# Nanobody mutations against a DUF6891 domain-containing protein

The target was a DUF6891 domain-containing protein from Streptomycetaceae.

Target sequence: MTQDTDTALSPDVLLEARERARELIRCGFQEPDEIAESLVEVLDDQGLTQEEAERIVAPLWTERLAEQAHWPETTDVDRLMDAFDLLEDQGIVAAMDFTCCAGCGYAEIGGEADEDSRGFVFFHQQDTEAAAAGRGLMLRYGAFSTGEAPGGETDGESDAESDAESEEAAGRRTAEIGRTVVAALEAVGLPVEWNGSPRTAIRVAPLEWLNRLPE

Starting nanobody, numbered sequentially along the chain: QVQLVESGGGLVQAGGSLRLSCAASGRTSSLYLMGWFRQAPGKEREFVAAINLSSGSTYYADSVKGRFTISRDNAKNTVYLQMNSLKPEDTAVYYCAASLSPYVPYLEEAYAYWGQGTQVTVSS

Predicted starting complex, target first:
């Protein structure tokens, strides 16, 4: 049986792998093998294999499970999930840890919608990382276009109705979704920072990011 | 993946006109919006105009509505910004941008692709 740790990894690579693994574990959305895969994507050119990454992640995962046994029964993240459920009941697609970044999220969120969807709210993976680091959570939101189905398909008749829409009119629909999102967050007791502008994200802060690991 | 190249900027007297062009190349079939943002010195970049490449729907910032017209040439994968009745306040670097999403035409973070920018200077 080969001893991989003696020959492949420098102390700096091991430190970086552990620090990154702790960050991803704090986010709370990935399984251990997914976390290990993420480490390899960044560190494989420095000798990190999937097997070694899994050995790094396993004890950190166990440590996190022990920590969460002492958390309150209801966390701020649980309240966030309740707010997202309230928004789904109101025809707002509400997606957590959705895609890697804002641009991808806006491009893909239409695929989560159905015919009755009014708009959307999401936070992406980098937003999760910022929240887990104690910097608050940024939420992205918007209204779906008039009559538009998911995936960007258009009915011929509805396309003509939107040809001359002003920025102000489009912004008002987005701001209406934003107000609905804020109301749901406040209803579950979460603090919200938002200036009312459809051009700015909604910030949930302060927010204690205690997201229970998936089972 | 997608490259955007602006042209048509320059110096013009107040009241004059300019026409900006933005040519898109690469994987353009996935684009929903193309548009223009501008940034004056010391200011945040702001939305100017956008067009939905499928429907032809247009969107304008209130500050330019009635003076600027965005249009497209589907065959050339090019959008144009006709700027009339120019004011010194229109002086800025104008950026072409393209989005993979149709939902928020005015929101800069929804635009995945950006040109290098072209200077427009309006003298008083």
């Amino acid at each position: 049986m080969t001893q991989d740790t003696d020959t492949a990894l420098s102390p700096d690579v091991l430190l970086e792998a552990r620090e990154r693994a702790r960050e991803l574990i704090r986010c709370g959305f990935q399984e251990p093998d997914e976390i290990a895969e993420s480490l390899v994507e960044v560190l494989d050119d420095q000798g990190l294999t999937q097997e070694e990454a899994e050995r790094i992640v396993a004890p950190l995962w166990t440590e996190r499970l022990a920590e969460q046994a002492h958390w309150p029964e209801t966390t701020d993240v649980d309240r966030l999930m309740d707010a997202f459920d309230l928004l789904e009941d109101q025809g707002i697609v509400a997606a957590m840890d959705f895609t890697c970044c804002a641009g991808c999220g806006y491009a893909e969120i239409g695929g989560e919608a159905d015919e009755d969807s009014r708009g959307f709210v999401f936070f992406h993976q980098q937003d999760t990382e910022a929240a887990a680091a104690g910097r608050g959570l940024m939420l992205r939101y918007g209204a779906f276009s008039t009559g538009e189905a998911p995936g960007g398909e258009t009915d011929g008749e509805s396309d003509a109705e939107s040809d001359a829409e002003s920025e102000e009119a489009a912004g008002r629909r987005t701001a209406e979704i934003g107000r609905t999102v804020v109301a749901a967050l406040e209803a579950v007791g979460l603090p919200v920072e938002w200036n009312g502008s459809p051009r700015t994200a909604i910030r949930v802060a302060p927010l204690e990011w205690l997201n229970r690991l998936p089972e | 993946q997608v490259q955007l190249v602006e042209s048509g900027g320059g110096l013009v007297q107040a009241g004059g006109s300019l026409r900006l062009s933005c040519a898109a190349s690469g994987r353009t079939s996935s684009l929903y919006l193309m548009g223009w943002f501008r940034q004056a010195p010391g200011k945040e970049r702001e939305f100017v105009a956008a067009i939905n490449l499928s429907s032809g729907s247009t969107y304008y910032a209130d500050s330019v509505k009635g003076r600027f017209t965005i249009s497209r040439d589907n065959a050339k994968n090019t959008v144009y910004l006709q700027m009339n009745s120019l004011k010194p306040e229109d002086t800025a670097v104008y950026y072409c941008a393209a989005s993979l999403s149709p939902y928020v035409p005015y929101l800069e973070e929804a635009y995945a692709y950006w040109g290098q920018g072209t200077q427009v200077t309006v003298s008083s």

Every structure and binding effect described here was predicted by computer rather than measured.

## CDR3 along the helix bearing target Y106

The mutant S55G/Y103L/L107G was predicted to bind far more weakly than the starting design, the initial baseline. In CDR3, Y103 had rested against target I109, G110, F120 and F144, and L107 against target Y106 and R199, while S55 in CDR2 had no stable contact. The mutant could not be placed reliably. Losing an aromatic ring and a leucine side chain plausibly removed too much packing, though the mutations were not separated.

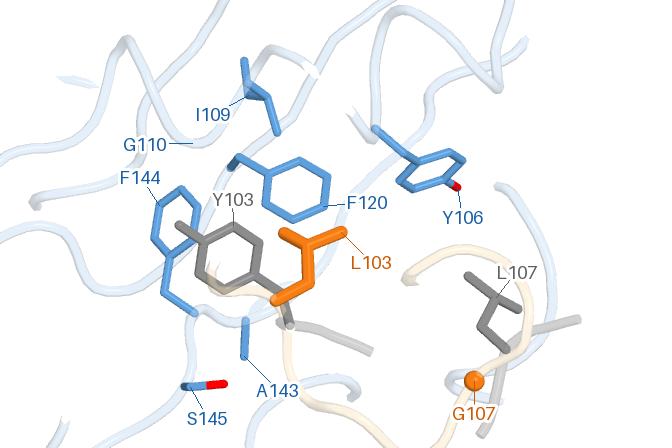
Y103L and L107G near target Y106, I109, F120 and F144, with old side chains in gray, new ones in orange and target residues in blue. Throughout, dashed lines are the polar contacts of just the one model drawn; the text follows the consensus of the predictions, so the two can differ.

With E109P, computed binding went down. This CDR3 glutamate had packed against target A102, Y106 and R140, hydrogen-bonded to that tyrosine and formed a salt bridge with the arginine. Proline gave up all of this for a backbone hydrogen bond to target G103, apparently a poor exchange.

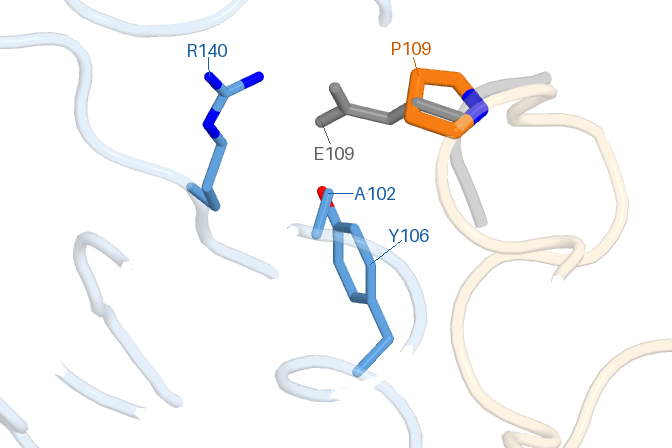
E109P beside target A102, Y106 and R140.

E109D was also predicted to weaken binding. Aspartate kept the salt bridge to target R140 but lost the packing and the hydrogen bond to target Y106. Charge alone seemed insufficient, with glutamate's extra methylene probably supplying useful reach.

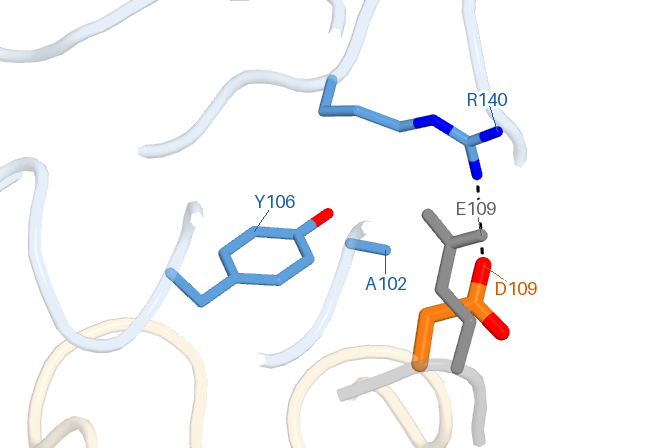
E109D with target A102, Y106 and R140.

G56S/S57P/V104L brought a large predicted loss. In CDR2, G56 had made no lasting contact and S57 had only grazed target D163, while V104 in CDR3 had leaned on target Y106. No dependable pose emerged, so the cause was unclear. Replacing glycine and adding proline could have strained CDR2, or leucine could have crowded the interface.

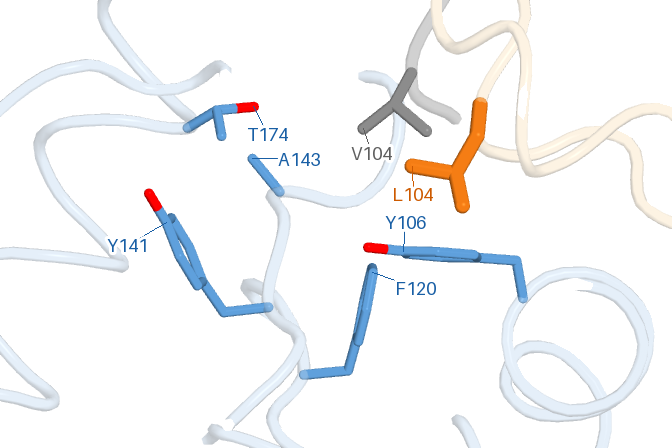
V104L among target Y106, F120, Y141 and T174.

Y32F/L100R/A110V was predicted to improve binding and became the baseline. In CDR1, F32 lost the tyrosine's faint touch on target G151. In CDR3, R100 packed on target A107 as leucine had, and V110 on target Y106 as alanine had. Elsewhere, binder Y60 gained packing on target A164 and binder Y106 on target R199, while V104 eased away from target Y106. Valine may have covered the tyrosine ring better, but no single mutation could be credited.

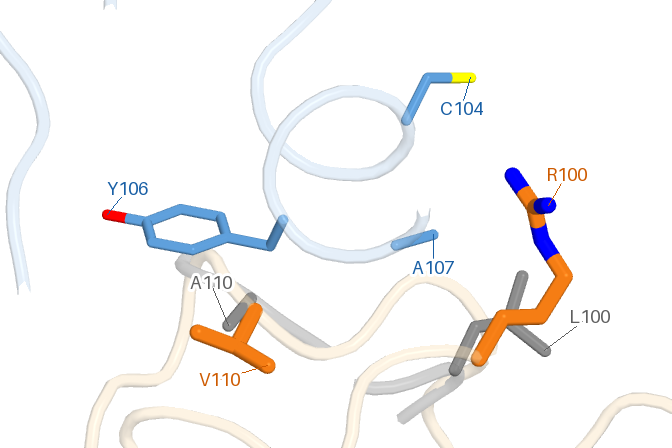
L100R and A110V next to target C104, Y106 and A107.

E109R sent computed binding sharply down. The salt bridge, hydrogen bond and packing disappeared, leaving a positive charge close to target R140. Repulsion would explain why this fared worse than proline or aspartate had.

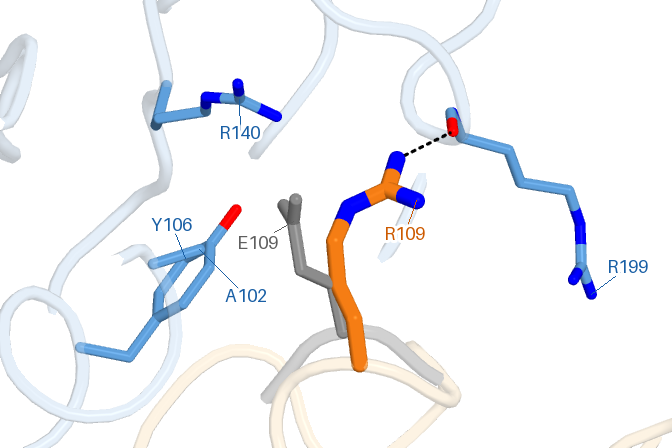
E109R near target A102, Y106, R140 and R199.

## CDR2 and CDR3 around target E165 and R140

T58V/Y59H/Y106T was predicted to impair binding severely. In CDR2, T58 had hydrogen-bonded to the backbone of target D163 and E165, whereas valine merely packed on target A164. H59 traded tyrosine's packing on target E165 for a hydrogen bond to its backbone. In CDR3, binder Y106 had spanned target E167, A170, G171, P198 and R199 and hydrogen-bonded to T174, but threonine reached only E167. Binder Y60 also lost its packing and backbone bonds. Both the backbone pairing and the aromatic contact had thus eroded, and new packing of S101 on target A107 evidently did not compensate.

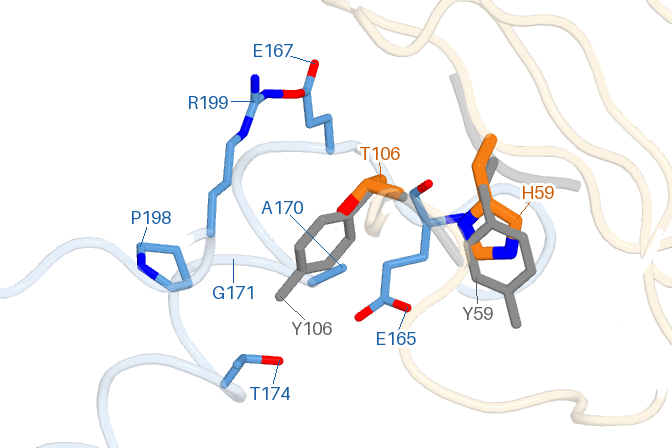
Y106T and Y59H with target E165, E167, A170, T174 and P198.

For E109Q, the result was a predicted loss. Glutamine hydrogen-bonded to target R140 but could not form the salt bridge, and the contacts with target A102 and Y106 went too. Alongside aspartate, this suggested that both length and negative charge mattered.

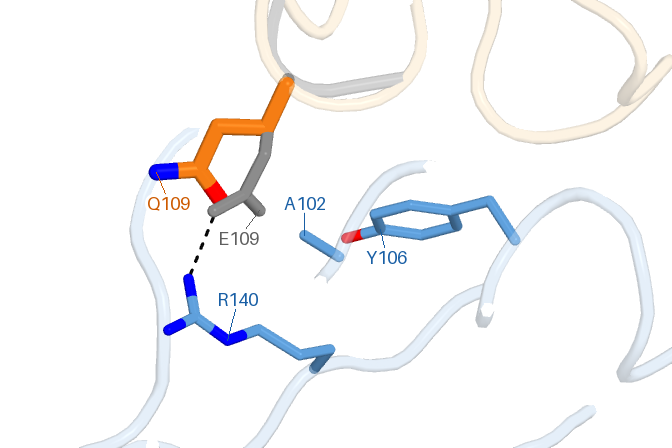
E109Q facing target A102, Y106 and R140.

Y106F was predicted to strengthen binding and was carried forward. Phenylalanine kept all of the tyrosine's packing and lay against target T174 instead of hydrogen-bonding to it. Binder T58 lost its side-chain bond to the backbone of target D163. The ring appeared to be what counted, and the hydroxyl may not have repaid the cost of shedding water.

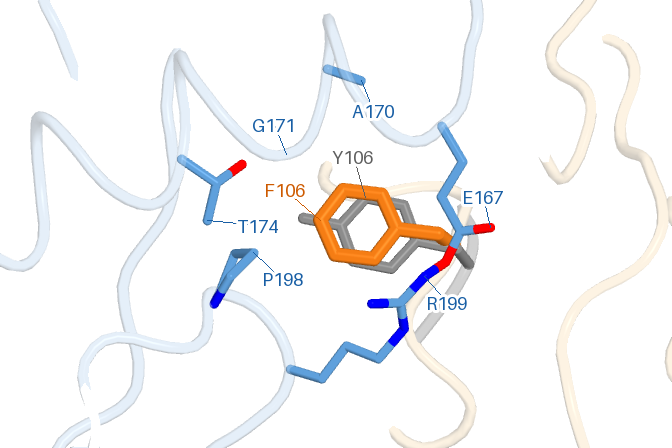
Y106F against target E167, A170, G171, T174, P198 and R199.

S57G left computed binding about the same, so the baseline stood. The pose shifted, but glycine, like serine, only brushed target D163, suggesting that this CDR2 side chain contributed little.

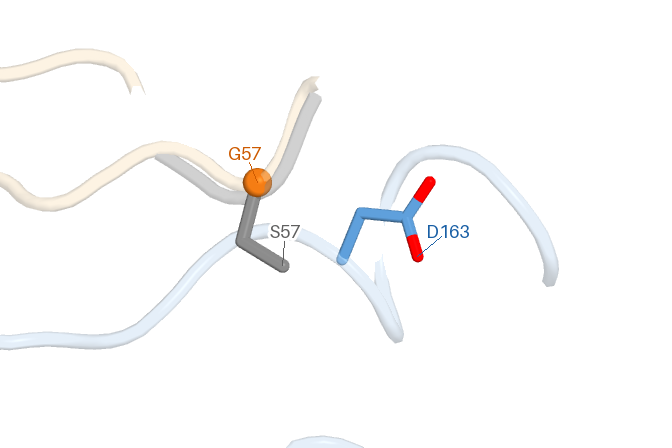
S57G beside target D163.

S54P/V104Y/E109D was predicted to bind much more weakly. Position 54 in CDR2 stayed out of contact, and D109 kept the salt bridge and packing on target A102 but left target Y106. V104 had touched the target only lightly, whereas tyrosine packed on target A170, G171, T174 and P198, the surface used by binder F106. The pose moved: binder P102 met target E148, but F47 left target E167, and T58 and Y60 lost their backbone bonds to target E165. Competition between the rings may have added to the cost of aspartate.

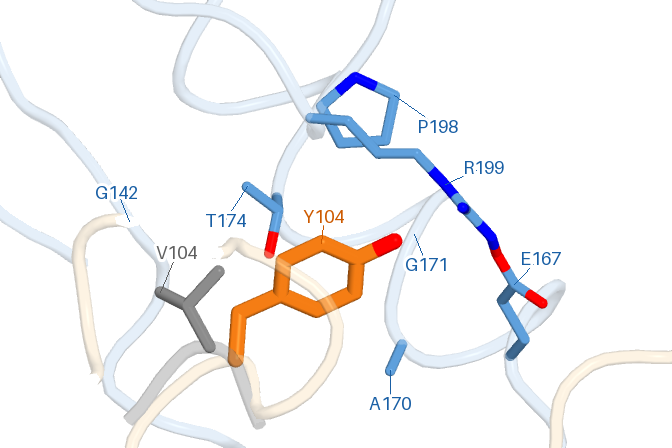
V104Y near target A170, G171, T174 and P198.

L53F/S54N/Y59F made no appreciable difference to predicted binding and was not kept. CDR2 positions 53 and 54 had no steady contact before or after, and F59 packed on target E165 as tyrosine had, so that hydroxyl seemed dispensable. Framework K65 lost its packing on target S166 without evident cost.

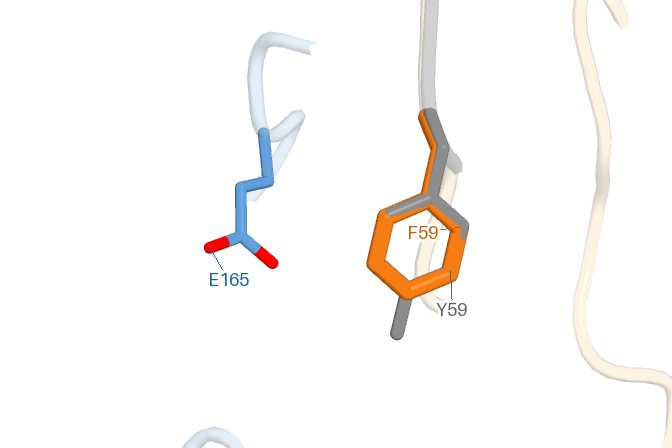
Y59F alongside target E165.

## The CDR3 surface and its edges

With Y59A/S101N/F106Q, computed binding fell steeply. Y59 had packed on target E165, S101 in CDR3 had packed on target Y106 and hydrogen-bonded to its backbone, and F106 had covered the patch around target G171 and P198. No trustworthy placement was found. Removing both rings was a plausible cause, though asparagine might also have fitted poorly in serine's place.

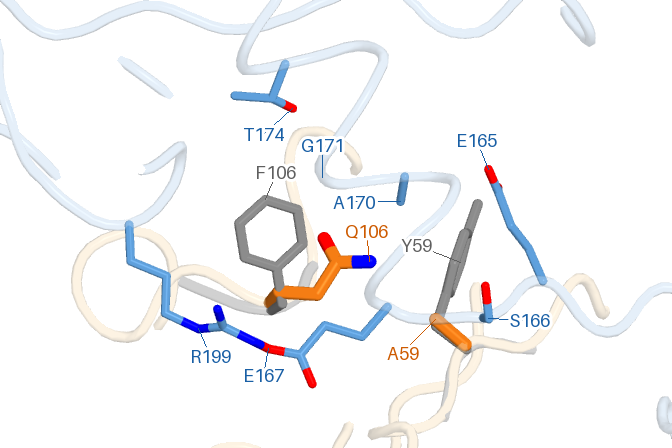
F106Q and Y59A, laid onto the earlier design's pose, with target E165, E167, A170 and T174.

S54R/L107V/V110T was essentially neutral for predicted binding, and the baseline was retained. R54 found no stable partner, V107 only skimmed target Y106 and R199 where leucine had packed, and T110 preserved valine's contact with target Y106. That tyrosine gained packing from binder V104 and lost it from E109. Positions 107 and 110 apparently tolerated modest changes, at least in this combination.

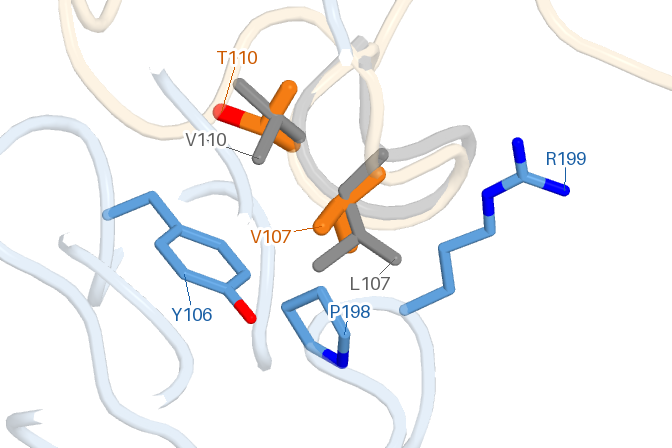
L107V and V110T around target Y106, P198 and R199.

S54N/R100L/F106E gave a large predicted loss. S54 had been out of contact, R100 had packed on target A107, and F106 had made its broad ring contact. The mutant had no convincing pose. Asparagine at 54 and leucine at 100 had both appeared in well-placed designs, so suspicion fell on F106E, which would put a carboxylate on a largely nonpolar patch beside target E167.

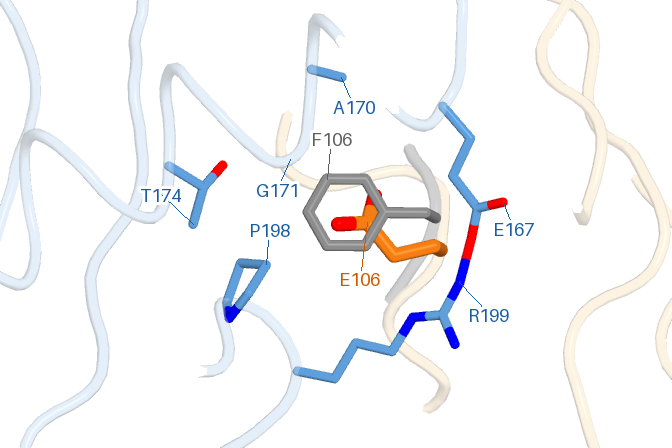
F106E with target E167, A170, G171, P198 and R199.

Y103T alone was predicted to weaken binding greatly. Threonine still touched target F120 and F144 but no longer reached I109 and G110, and binder K65 lost contact with target S166. A large side chain seemed necessary to bridge the target's helix and its phenylalanines.

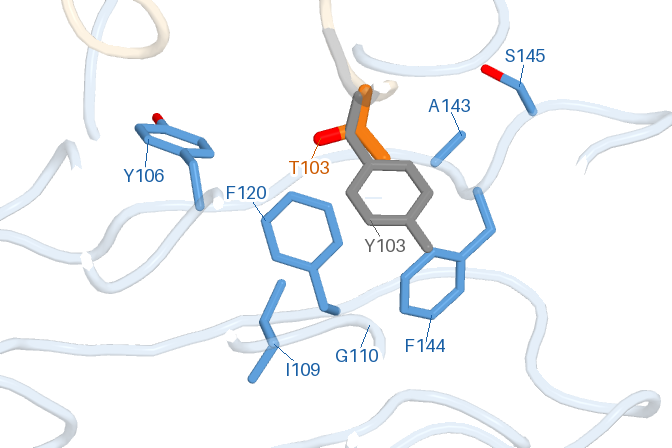
Y103T among target I109, G110, F120 and F144.

F32A/N52L/A112E produced a predicted gain and became the baseline. Neither position 32 in CDR1 nor 52 in CDR2 held a steady contact before or after. In CDR3, E112 packed on target G103, which alanine had not, and binder Y59 gained packing on target A170. The wider footprint may have helped, but indirect effects of the other mutations could not be excluded.

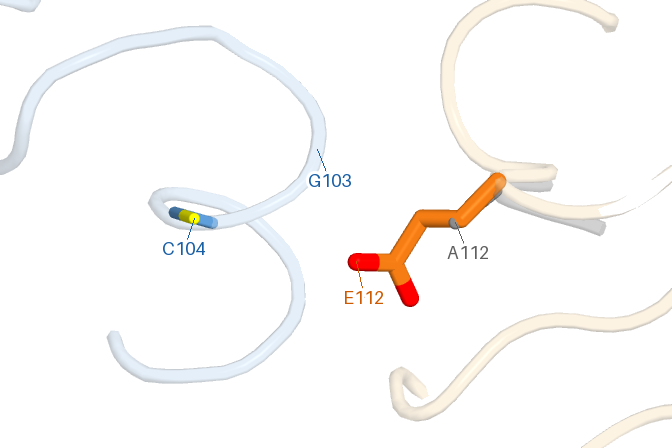
A112E next to target G103 and C104.

## The whole interface

The best design carried Y32A/N52L/L100R/Y106F/A110V/A112E. It was predicted to bind far more tightly than the start, with a confidently modelled interface.

Final sequence: QVQLVESGGGLVQAGGSLRLSCAASGRTSSLALMGWFRQAPGKEREFVAAILLSSGSTYYADSVKGRFTISRDNAKNTVYLQMNSLKPEDTAVYYCAASRSPYVPFLEEVYEYWGQGTQVTVSS

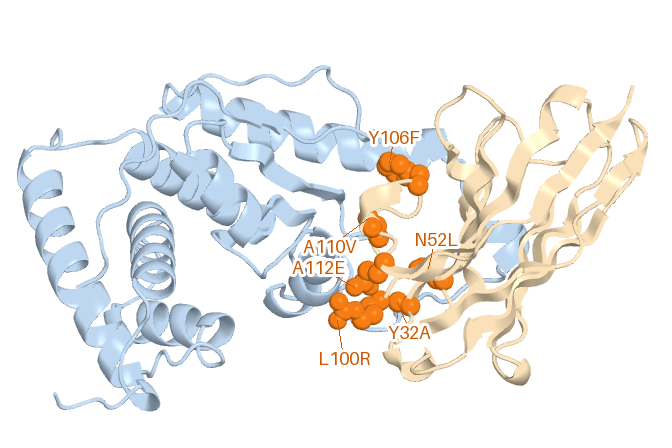
The final complex, with the target in pale blue, the binder in pale orange and side chains that differ from the start as orange spheres.

The predictions favored a binder with a large aromatic side chain at 103, against target I109, G110, F120 and F144, and another at 106, preferably phenylalanine, across target A170, G171, T174 and P198. At 109 they favored glutamate, long enough to engage target Y106 while pairing with R140. Binder S101, L107 and V110 surrounded that target tyrosine, with some latitude at 107 and 110, and R100 and E112 added packing along the same helix.

Beyond CDR3, the favored designs paired the backbone of binder T58 and Y60 with target E165 and E167 and kept an aromatic ring at 59, while positions 53, 54 and 57 accepted some variation. The predictions argued against small or polar replacements for the rings at 103 and 106, and against shortening, neutralizing or reversing the charge at 109. Extra bulk at 104 and proline in CDR2 also looked risky, although both were tested only alongside other mutations.